The target was the decarboxylase NovR from Gammaproteobacteria.

Target sequence: MSDTIQQDANNMAIGAGKFNIPMPPTFTDKFAQRQYEKQRLAAGFRAFALHQFDEGLAGHITLRDCIEPDTFWVNPLGIHFSMIKASDLVRIDHKGNIIDGAHAVNNAAFAIHSRVHMARPDVNAVAHAHTKYGRAFSALGELLKPISQDACMFYENHGLFETFTGVVAHKDEGDMIAQALGEHSAVILQNHGLITVGSSVDAAVANFILMDSCCQSQLLAQAAGPLTLIGHDTALKTKAANGSDLVTWGNFQPLYSMLHASDPSFLA

Starting nanobody (VHH), numbered sequentially along the chain: QLQLVESGGGLVQAGGSMRLSCAASGTSDPLSMGWHRQAPGKQRELVARIANEITLLDDSVKGRFTISRDNTKNTVYLQMNSLKVEDTAVYYCAANVRVGGRQRYWGQGTQVTVSS

Predicted starting complex, target first:
């Protein structure tokens, strides 16, 4: 275990150096890795359904394929997030051509995710939905502020994509969104919703749920009165302790375990 | 392994231009290359990055800086125009070689000083 990984584990849990803690699996067989990651993508959609991030045909999580990394897995059109199984997922190329799968896909939203994946080779997963609090907060044209420990995860780690007309819903918009995302973990799409990214589906989904909760928290706090902010140095320290790939992956694991125990049908 | 060698830094008057170069050599072809800078008393911050011909620029340099890459030489360039005193920093080349994660390499850094 590298010094960085061990330090992240030590920050997360007492006894991390001595006892088993949740860790991302490693694979030598790329086909086993692909199946595992597809199962995690399906679980991500079940998590979105649980949080009611499932309105209509809006909402997508994309996963870079570990064997053919210029291709991406995405949710099928017309299947509710609570019903998605790994076998329902569709693999498409960066041009939107279906490479593998038995379902249609929403092409317009994919165009945006494709450009984010291409701009960020370090990102395996991109999550997006039109949530109640994400839509509401996005209408303010503001960034999240460090009002809580949770919000520090996004301190100097998210962007704002300012209002854009719906006329350009293709590669140019995706490139501008990727600019606003920068090297961050998230971007607020003004008047639209939220995007989060991660090196795993687990991390991208955990970040999305947390970001939506932060939008809610800030909206509520602002309605009640003036905010008291966490200071710059403290916010950075908090982000460094809690924001690693290991910790953000770990944040999804209790939810994954509950989803698996409740209804493991997403594994199929 | 990847090694990054920067060149092109130095002293320039405000309003002037400068071009930084960074050549990558080693056993891996970098997936992305870019520039970060560290001003005195500040943290290292992203300036510009390029991956798959897609460029990302910090807001403070948009319209003034341009990043480009010669894939045949594995060399990235930062063209810095309309330089300001605030651009004074050590500029570090960075590259990432890992799909779906970060395995980042850094250059030694090159000083850029913008005088008024």
């Amino acid at each position: 275990m590298s010094d960085t990984i061990q330090q992240d584990a030590n920050n997360m849990a007492i006894g991390a150096g001595k006892f088993n803690i949740p860790m991302p699996p490693t694979f030598t067989d790329k086909f086993a890795q692909r199946q595992y990651e597809k199962q995690r993508l399906a679980a991500g959609f079940r998590a979105f359904a649980l949080h009611q991030f499932d309105e209509g045909l809006a909402g997508h999580i994309t996963l870079r394929d570990c064997i053919e990394p210029d291709t991406f897995w995405v949710n099928p059109l017309g299947i509710h997030f609570s019903m998605i199984k790994a076998s329902d997922l569709v693999r498409i190329d960066h041009k939107g051509n279906i490479i593998d799968g038995a379902h249609a896909v929403n092409n317009a939203a994919f165009a945006i995710h494709s450009r984010v994946h291409m701009a960020r080779p370090d990102v395996n997963a991109v999550a997006h939905a039109h949530t109640k609090y994400g839509r509401a907060f996005s209408a303010l044209g503001e960034l999240l502020k460090p009002i809580s420990q949770d919000a520090c995860m996004f301190y100097e780690n998210h962007g704002l994509f300012e209002t854009f007309t719906g006329v350009v819903a293709h590669k140019d918009e995706g490139d501008m969104i990727a600019q606003a995302l920068g090297e961050h973990s998230a971007v607020i799409l003004q008047n639209h919703g939220l995007i989060t990214v991660g090196s795993s589906v687990d991390a991208a989904v955990a970040n999305f749920i947390l970001m939506d909760s932060c939008c809610q928290s800030q909206l509520l706090a602002q309605a009640a009165g003036p905010l008291t902010l966490i200071g710059h140095d403290t916010a950075l320290k908090t982000k460094a302790a809690n924001g690693s790939d290991l910790v953000t992956w770990g944040n999804f694991q209790p939810l994954y375990s509950m989803l698996h125990a409740s209804d493991p049908s997403f594994l199929a | 392994q990847l090694q990054l060698v920067e060149s092109g830094g130095g002293l320039v008057q405000a309003g002037g231009s400068m071009r930084l170069s960074c050549a990558a050599s080693g056993t891996s072809d970098p997936l992305s290359m870019g520039w970060h800078r560290q001003a005195p008393g500040k943290q290292r911050e992203l300036v510009a990055r390029i991956a798959n011909e897609i460029t990302l620029l910090d807001d403070s340099v948009k319209g003034r800086f341009t990043i480009s890459r010669d894939n045949t030489k594995n060399t990235v360039y930062l063209q810095m125009n309309s330089l300001k005193v605030e651009d004074t920093a050590v500029y570090y080349c960075a590259a990432n070689v890992r799909v779906g994660g970060r395995q980042r390499y850094w250059g030694q850094g090159t000083q850029v000083t913008v005088s008024s």

Every structure and binding outcome described here was predicted, and none was measured.

The first round made the swap T55I in the binder's CDR2, where the backbone of Thr55 hydrogen-bonded to target Gln179. Predicted affinity fell sharply, and the starting design was kept. The variant could not be placed reliably on the target. Isoleucine can make the same backbone bond, so that contact did not explain the loss.

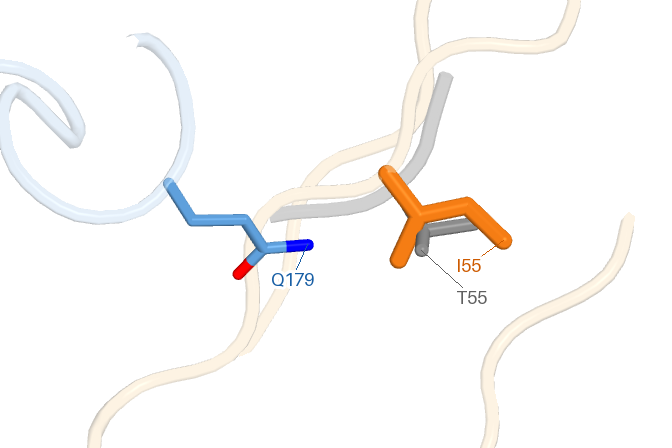
T55I overlaid on the earlier pose near target Gln179, with the old side chain gray, the new one orange and the target residue blue. These views use one predicted model apiece and draw its polar contacts as dashes; the text counts only contacts that most of the models share.

Round 2 tried G101Y in CDR3, at a glycine that shared a backbone hydrogen bond with target Asp122. The swap was computed to be strongly unfavorable. No dependable binding mode emerged, perhaps because the loop could not accommodate a large ring there.

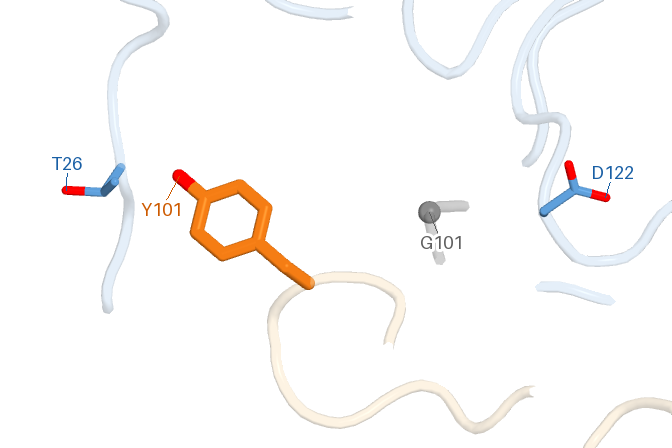
G101Y overlaid on the earlier pose, with target Thr26 and Asp122.

Round 3 combined R49Y and N52V in CDR2. Binder Arg49 formed salt bridges with target Asp122 and Glu183 and hydrogen-bonded to the Ala119 backbone, while binder Asn52 lay against target Met118 and bonded to its backbone. Predicted binding was greatly reduced, and the pose became uncertain. Removing both a positive charge and a hydrogen-bonding amide was the likely cause, though their shares could not be separated.

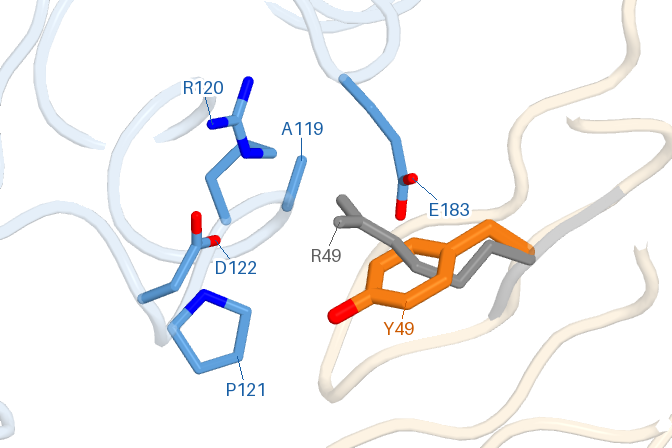
R49Y superimposed on the earlier pose, near target Ala119, Asp122 and Glu183.

Round 4 paired R98K with G101D in CDR3. Binder Arg98 only grazed target Pro121 and Asp122, and binder Gly101 had its backbone bond to the latter. Predicted affinity rose, making this the best design so far. The new lysine just reached target Pro121, and the aspartate just reached Asp122. Elsewhere, binder His36 gained a hydrogen bond to target Glu183, binder Val99 a contact with target Arg64, and binder Arg102 a salt bridge with target Asp245. The bonds from binder Arg49 to target Ala119 and binder Thr55 to target Gln179 were lost. The benefit probably came indirectly, through a resettling of the loop.

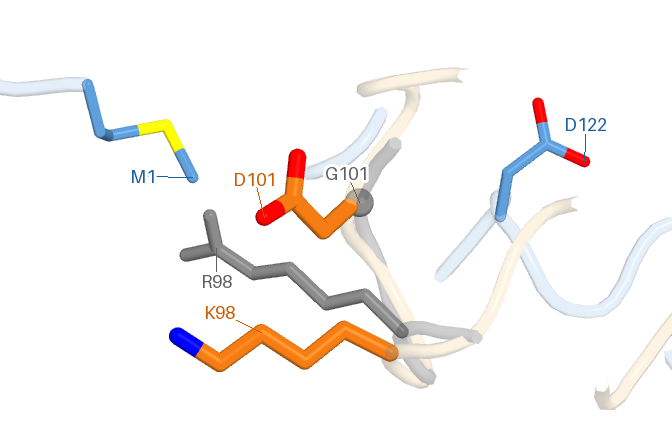
G101D and R98K, with target Met1 and Asp122.

Round 5 added V99T and R102F to that design's CDR3. Binder Val99 rested against target Arg64 and Pro69. Binder Arg102, although near the like-charged target Arg120, formed salt bridges with target Asp122 and Asp245 and bonded to the Glu183 backbone. The pair was computed to be highly unfavorable. The model gave no trustworthy complex, but the inability of phenylalanine to pair with acidic groups may have contributed.

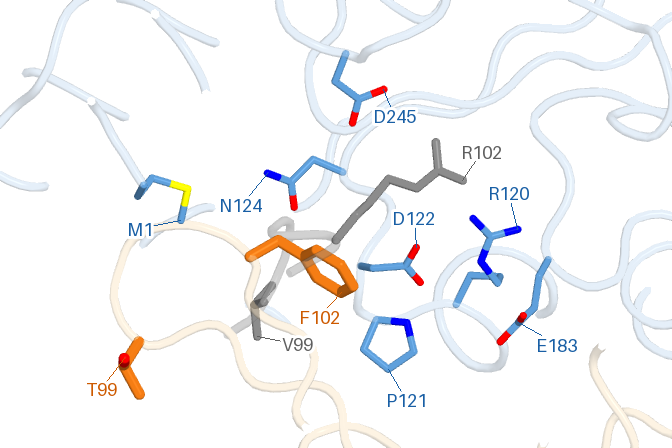
R102F and V99T on the earlier pose, near target Arg120, Asp122, Glu183 and Asp245.

In round 6, R102F was combined with L56I in CDR2, replacing the same arginine and a leucine that touched target Ala178 and Gly182. Predicted binding was reduced. Binder Ile56 met target Gln179 and Gly182, and binder Phe102 lay on target Pro121 and Asp122 without the arginine's polar bonds. Binder Arg49 regained its bond to target Ala119 but lost its bridge to Asp122, and binder His36 and Val99 lost their recently gained contacts. The new packing apparently did not repay these losses.

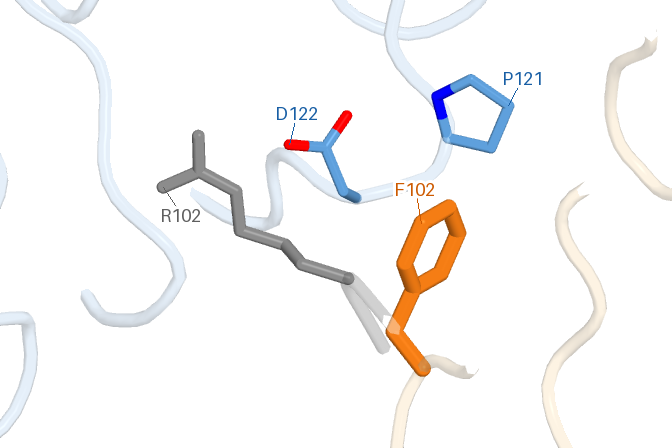
R102F with target Pro121 and Asp122, the earlier binder overlaid on the new pose.

Round 7 introduced L57N in CDR2 and G100S in CDR3. Both original residues hydrogen-bonded through their backbones, Leu57 to target Gln179 and Gly100 to target Pro121. Predicted affinity dropped steeply, with no reliable placement of the binder. Either swap might have disturbed the local backbone shape on which those bonds depended.

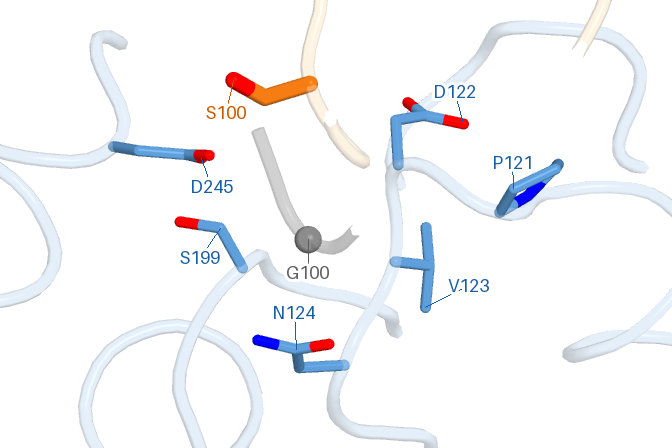
G100S overlaid on the earlier pose, near target Pro121, Asp122 and Asn124.

Round 8 tested L56V and V99P, changing the leucine beside target Ala178 and Gly182 and the valine beside target Arg64 and Pro69. Predicted binding was improved, and both swaps were carried forward. Binder Val56 sat against target Gln179 and Gly182, and binder Pro99 against target Pro69. Binder Arg49 traded its bridge with target Asp122 for bonds to the Ala119 and Gly182 backbones, while binder Arg102 lost its bond to target Glu183. Proline may have stiffened CDR3 in a useful shape, but the smaller residue at position 56 could equally have helped.

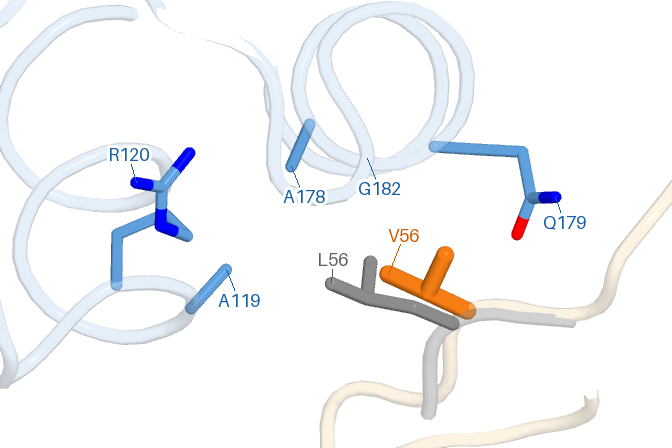
L56V, with target Ala178, Gln179 and Gly182.

Round 9 made the single swap I54M in CDR2, where isoleucine nestled against Arg115, Met118 and Ala119 of a target helix. Predicted affinity fell. Methionine kept those neighbors and also reached target Asp175, so wider contact was not enough. The more rigid, branched isoleucine probably fitted the helix surface with less loss of freedom.

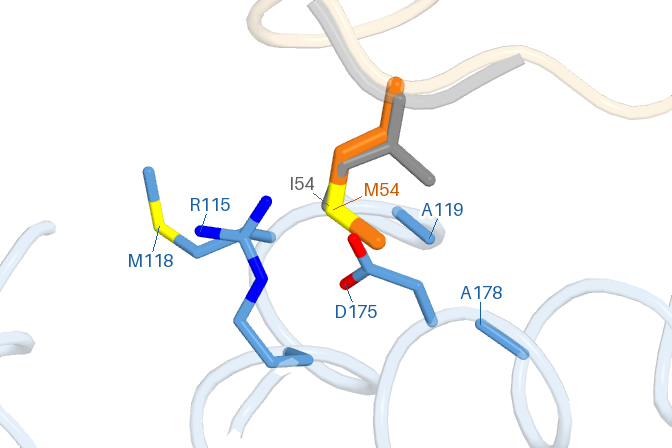
I54M, with target Arg115, Met118, Ala119 and Asp175.

Round 10 brought together P99T and R102M. The binder's proline touched target Pro69, and its arginine now bridged to target Asp245 while lying near Arg120. Predicted binding was essentially unchanged, and the swaps were not kept. Binder Thr99 contacted target Arg64, and binder Met102 lay along target Asp122, Gly198 and Ser199. Binder Gly100 gained a bond to target Asn124 as binder Arg49 lost its bond to target Gly182. Flexible packing and relief of charge repulsion may have offset the missing salt bridge.

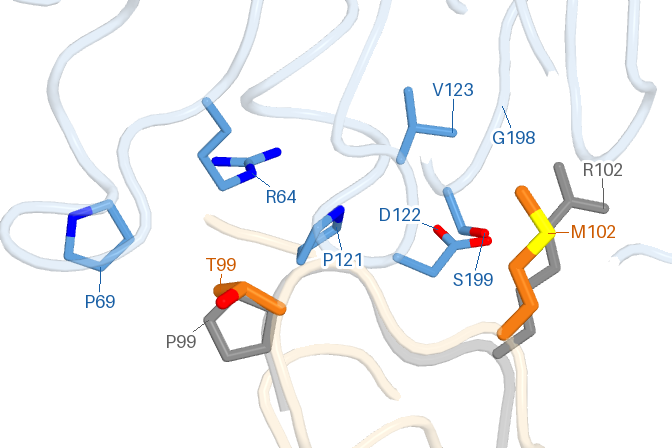
R102M and P99T, with target Arg64, Pro69, Asp122, Gly198 and Ser199.

Round 11 placed A51D and N52I in CDR2, where Ala51 touched target Pro121 and Asn52 bonded to the backbone of target Met118. The result was a large fall in predicted affinity. No convincing pose was found. A charge against the nonpolar proline ring, the loss of the asparagine's hydrogen bond, or both could have been responsible.

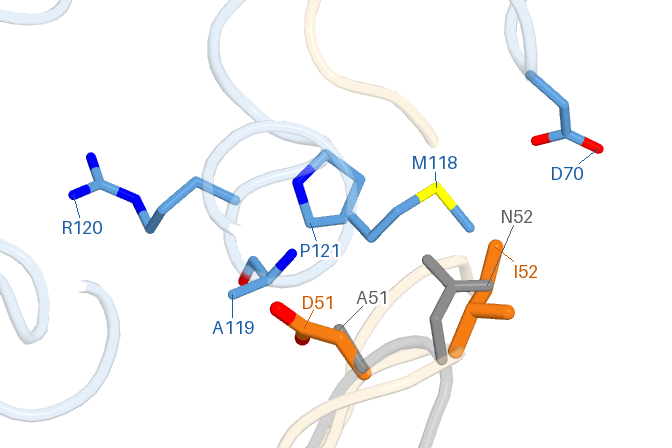
A51D and N52I on the earlier pose, near target Met118, Ala119 and Pro121.

Round 12 combined D101T and R102W, replacing an aspartate that skimmed target Asp122 and the arginine paired with target Asp245. Predicted binding was severely reduced. The threonine remained marginal, and the tryptophan only brushed target Arg120, Asp122, Glu183 and Asp245, although binder Ser32 gained contact with target Pro121. The bulky ring seemed to forfeit the salt bridge without supplying close packing in return.

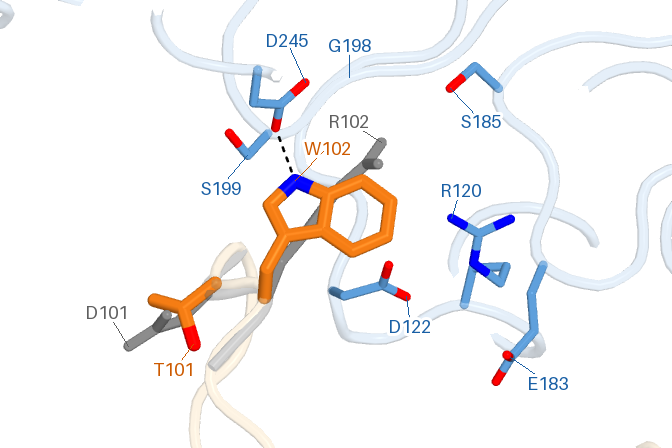
R102W and D101T, with target Arg120, Asp122, Glu183 and Asp245.

Round 13 made the swap R104K in CDR3, at an arginine that formed a salt bridge with target Glu183. This was computed to be favorable and gave the new best design so far. Lysine preserved the bridge. Binder Arg49 recovered its bridge to target Asp122 while releasing Gly182, binder Asn96 came against target Asp122, and the backbone of binder Gly100 bonded to target Asn124. The smaller charged group may have let nearby residues settle more closely around the acidic patch.

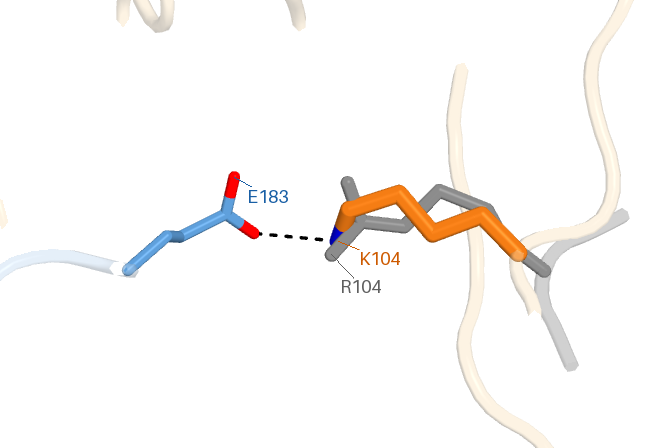
R104K, with target Glu183.

Round 14 tried L31W in CDR1 with L57Y in CDR2. Binder Leu31 lay against target Pro121, and binder Leu57 made its backbone bond to target Gln179. Predicted affinity fell far below that of the best design so far. The binder's position was unresolved, possibly because one or both rings were too large for the space the leucines had filled.

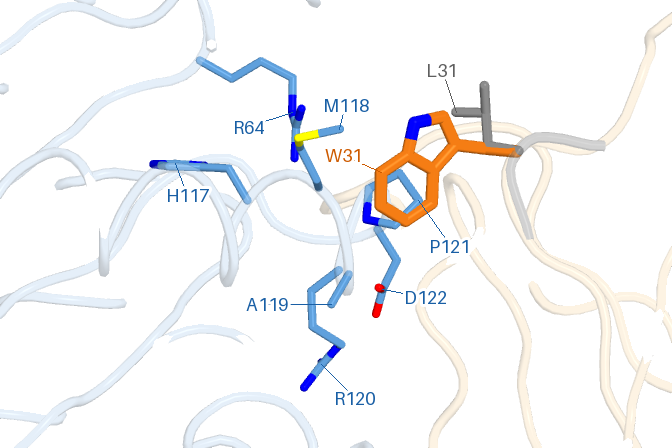
L31W superimposed on the earlier pose, near target Arg64, Met118 and Pro121.

Round 15 paired G100V with R102K. The backbone of binder Gly100 bonded to target Pro121 and Asn124. Binder Arg102 now lay on target Asp122 and Val123, formed a salt bridge with the former, and hydrogen-bonded to target Ser185 and the Glu183 backbone. These swaps were computed to be very unfavorable, and no secure pose was obtained. Valine may have distorted the loop, while lysine, despite its charge, may not have reproduced arginine's spread of hydrogen bonds.

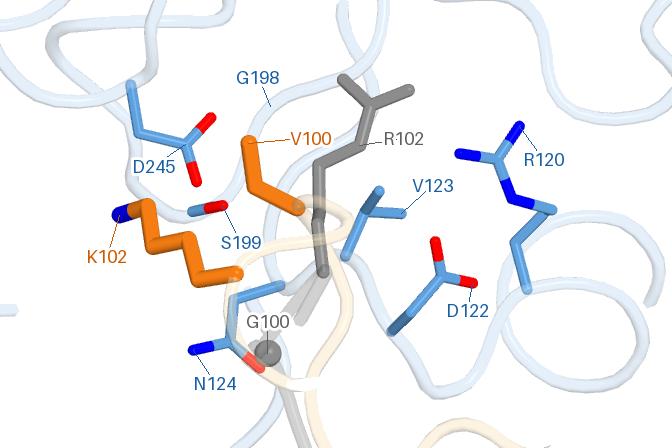
R102K and G100V on the earlier pose, near target Asp122, Val123 and Asn124.

Round 16 introduced N96K and G100H in CDR3, changing the asparagine that touched target Asp122 and the glycine bonded to target Pro121 and Asn124. Predicted binding was much reduced, and the new contacts could not be assigned with confidence. As with serine and valine, a side chain at position 100 may have hindered close backbone approach, although none of these replacements was tested alone.

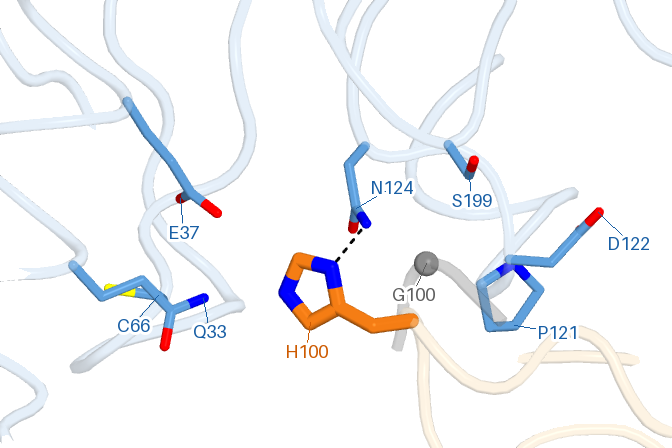
G100H, with target Pro121, Asp122, Asn124 and Ser199.

Round 17 tested R49K and R102Y. Binder Arg49 bridged target Asp122 and Glu183 and bonded to the Ala119 backbone, while binder Arg102 engaged target Asp122, Val123, Glu183 and Ser185. Predicted affinity fell. Binder Lys49 still touched target Glu183 and remained near Arg120, but made none of the polar bonds. Binder Tyr102 spread across target Asp122, Val123, Gly198, Ser199 and Asp245 and bonded to the Ser199 backbone. Binder Asn96 lost contact with target Asp122, and binder Gly100 its bond to target Asn124. Aromatic packing apparently could not make up for the weakened polar network.

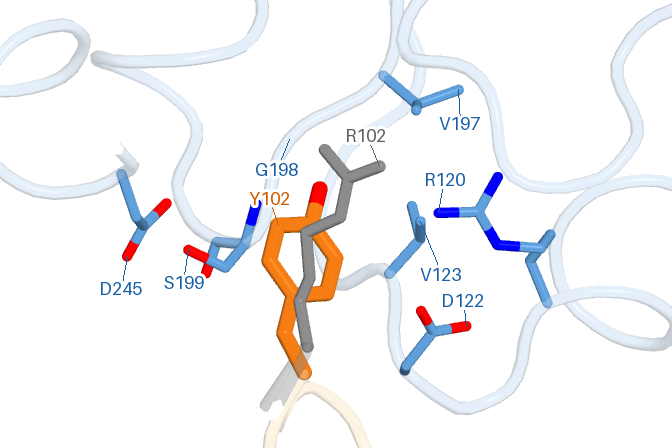
R102Y, with target Asp122, Val123, Gly198, Ser199 and Asp245.

The best design overall came from round 13. It carried L56V, R98K, V99P, G101D and R104K, and its predicted binding was greatly improved over the start, with a confidently modelled interface.

Its sequence was: QLQLVESGGGLVQAGGSMRLSCAASGTSDPLSMGWHRQAPGKQRELVARIANEITVLDDSVKGRFTISRDNTKNTVYLQMNSLKVEDTAVYYCAANVKPGDRQKYWGQGTQVTVSS

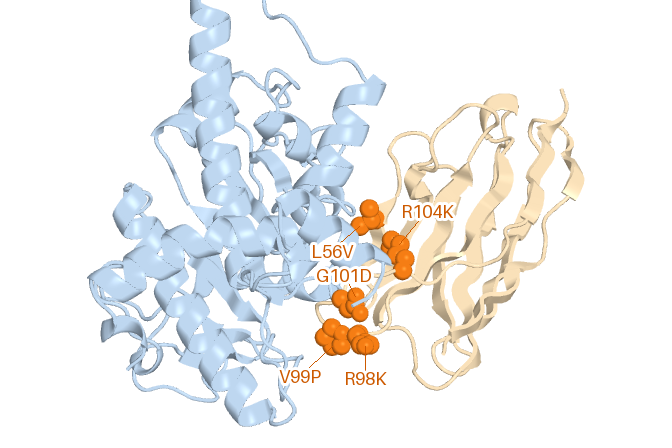
The whole final complex, with the target pale blue, the binder pale orange and side chains that differ from the start as orange spheres.

Taken together, the predictions favored a binder that met target Asp122 and Glu183 with positive, hydrogen-bonding side chains: arginine at positions 49 and 102 and lysine at 104, supported by framework His36. Charge alone seemed insufficient, since lysine was preferred at 104 but appeared in poorer variants at 49 and 102. Every variant with an aromatic residue at 102 ranked lower, whereas methionine was tolerated there alongside P99T.

Around these charges, the predictions favored modest nonpolar side chains on the binder: Leu31 and Ala51 against target Pro121, Ile54 against the helix bearing target Met118, and Val56 against target Gln179. They also favored keeping binder Asn52 for its hydrogen bond, with Thr55 and Leu57 nearby. In CDR3, the preferred stretch was Pro99, Gly100 and Asp101, which in the final model made backbone bonds to target Pro121, Asp122 and Asn124. The clearest swaps to avoid were T55I, G101Y and, less severely, I54M, each tested alone. Evidence from paired swaps also argued against replacing Gly100, adding a charge at binder position 51, or placing large rings at 31 and 57.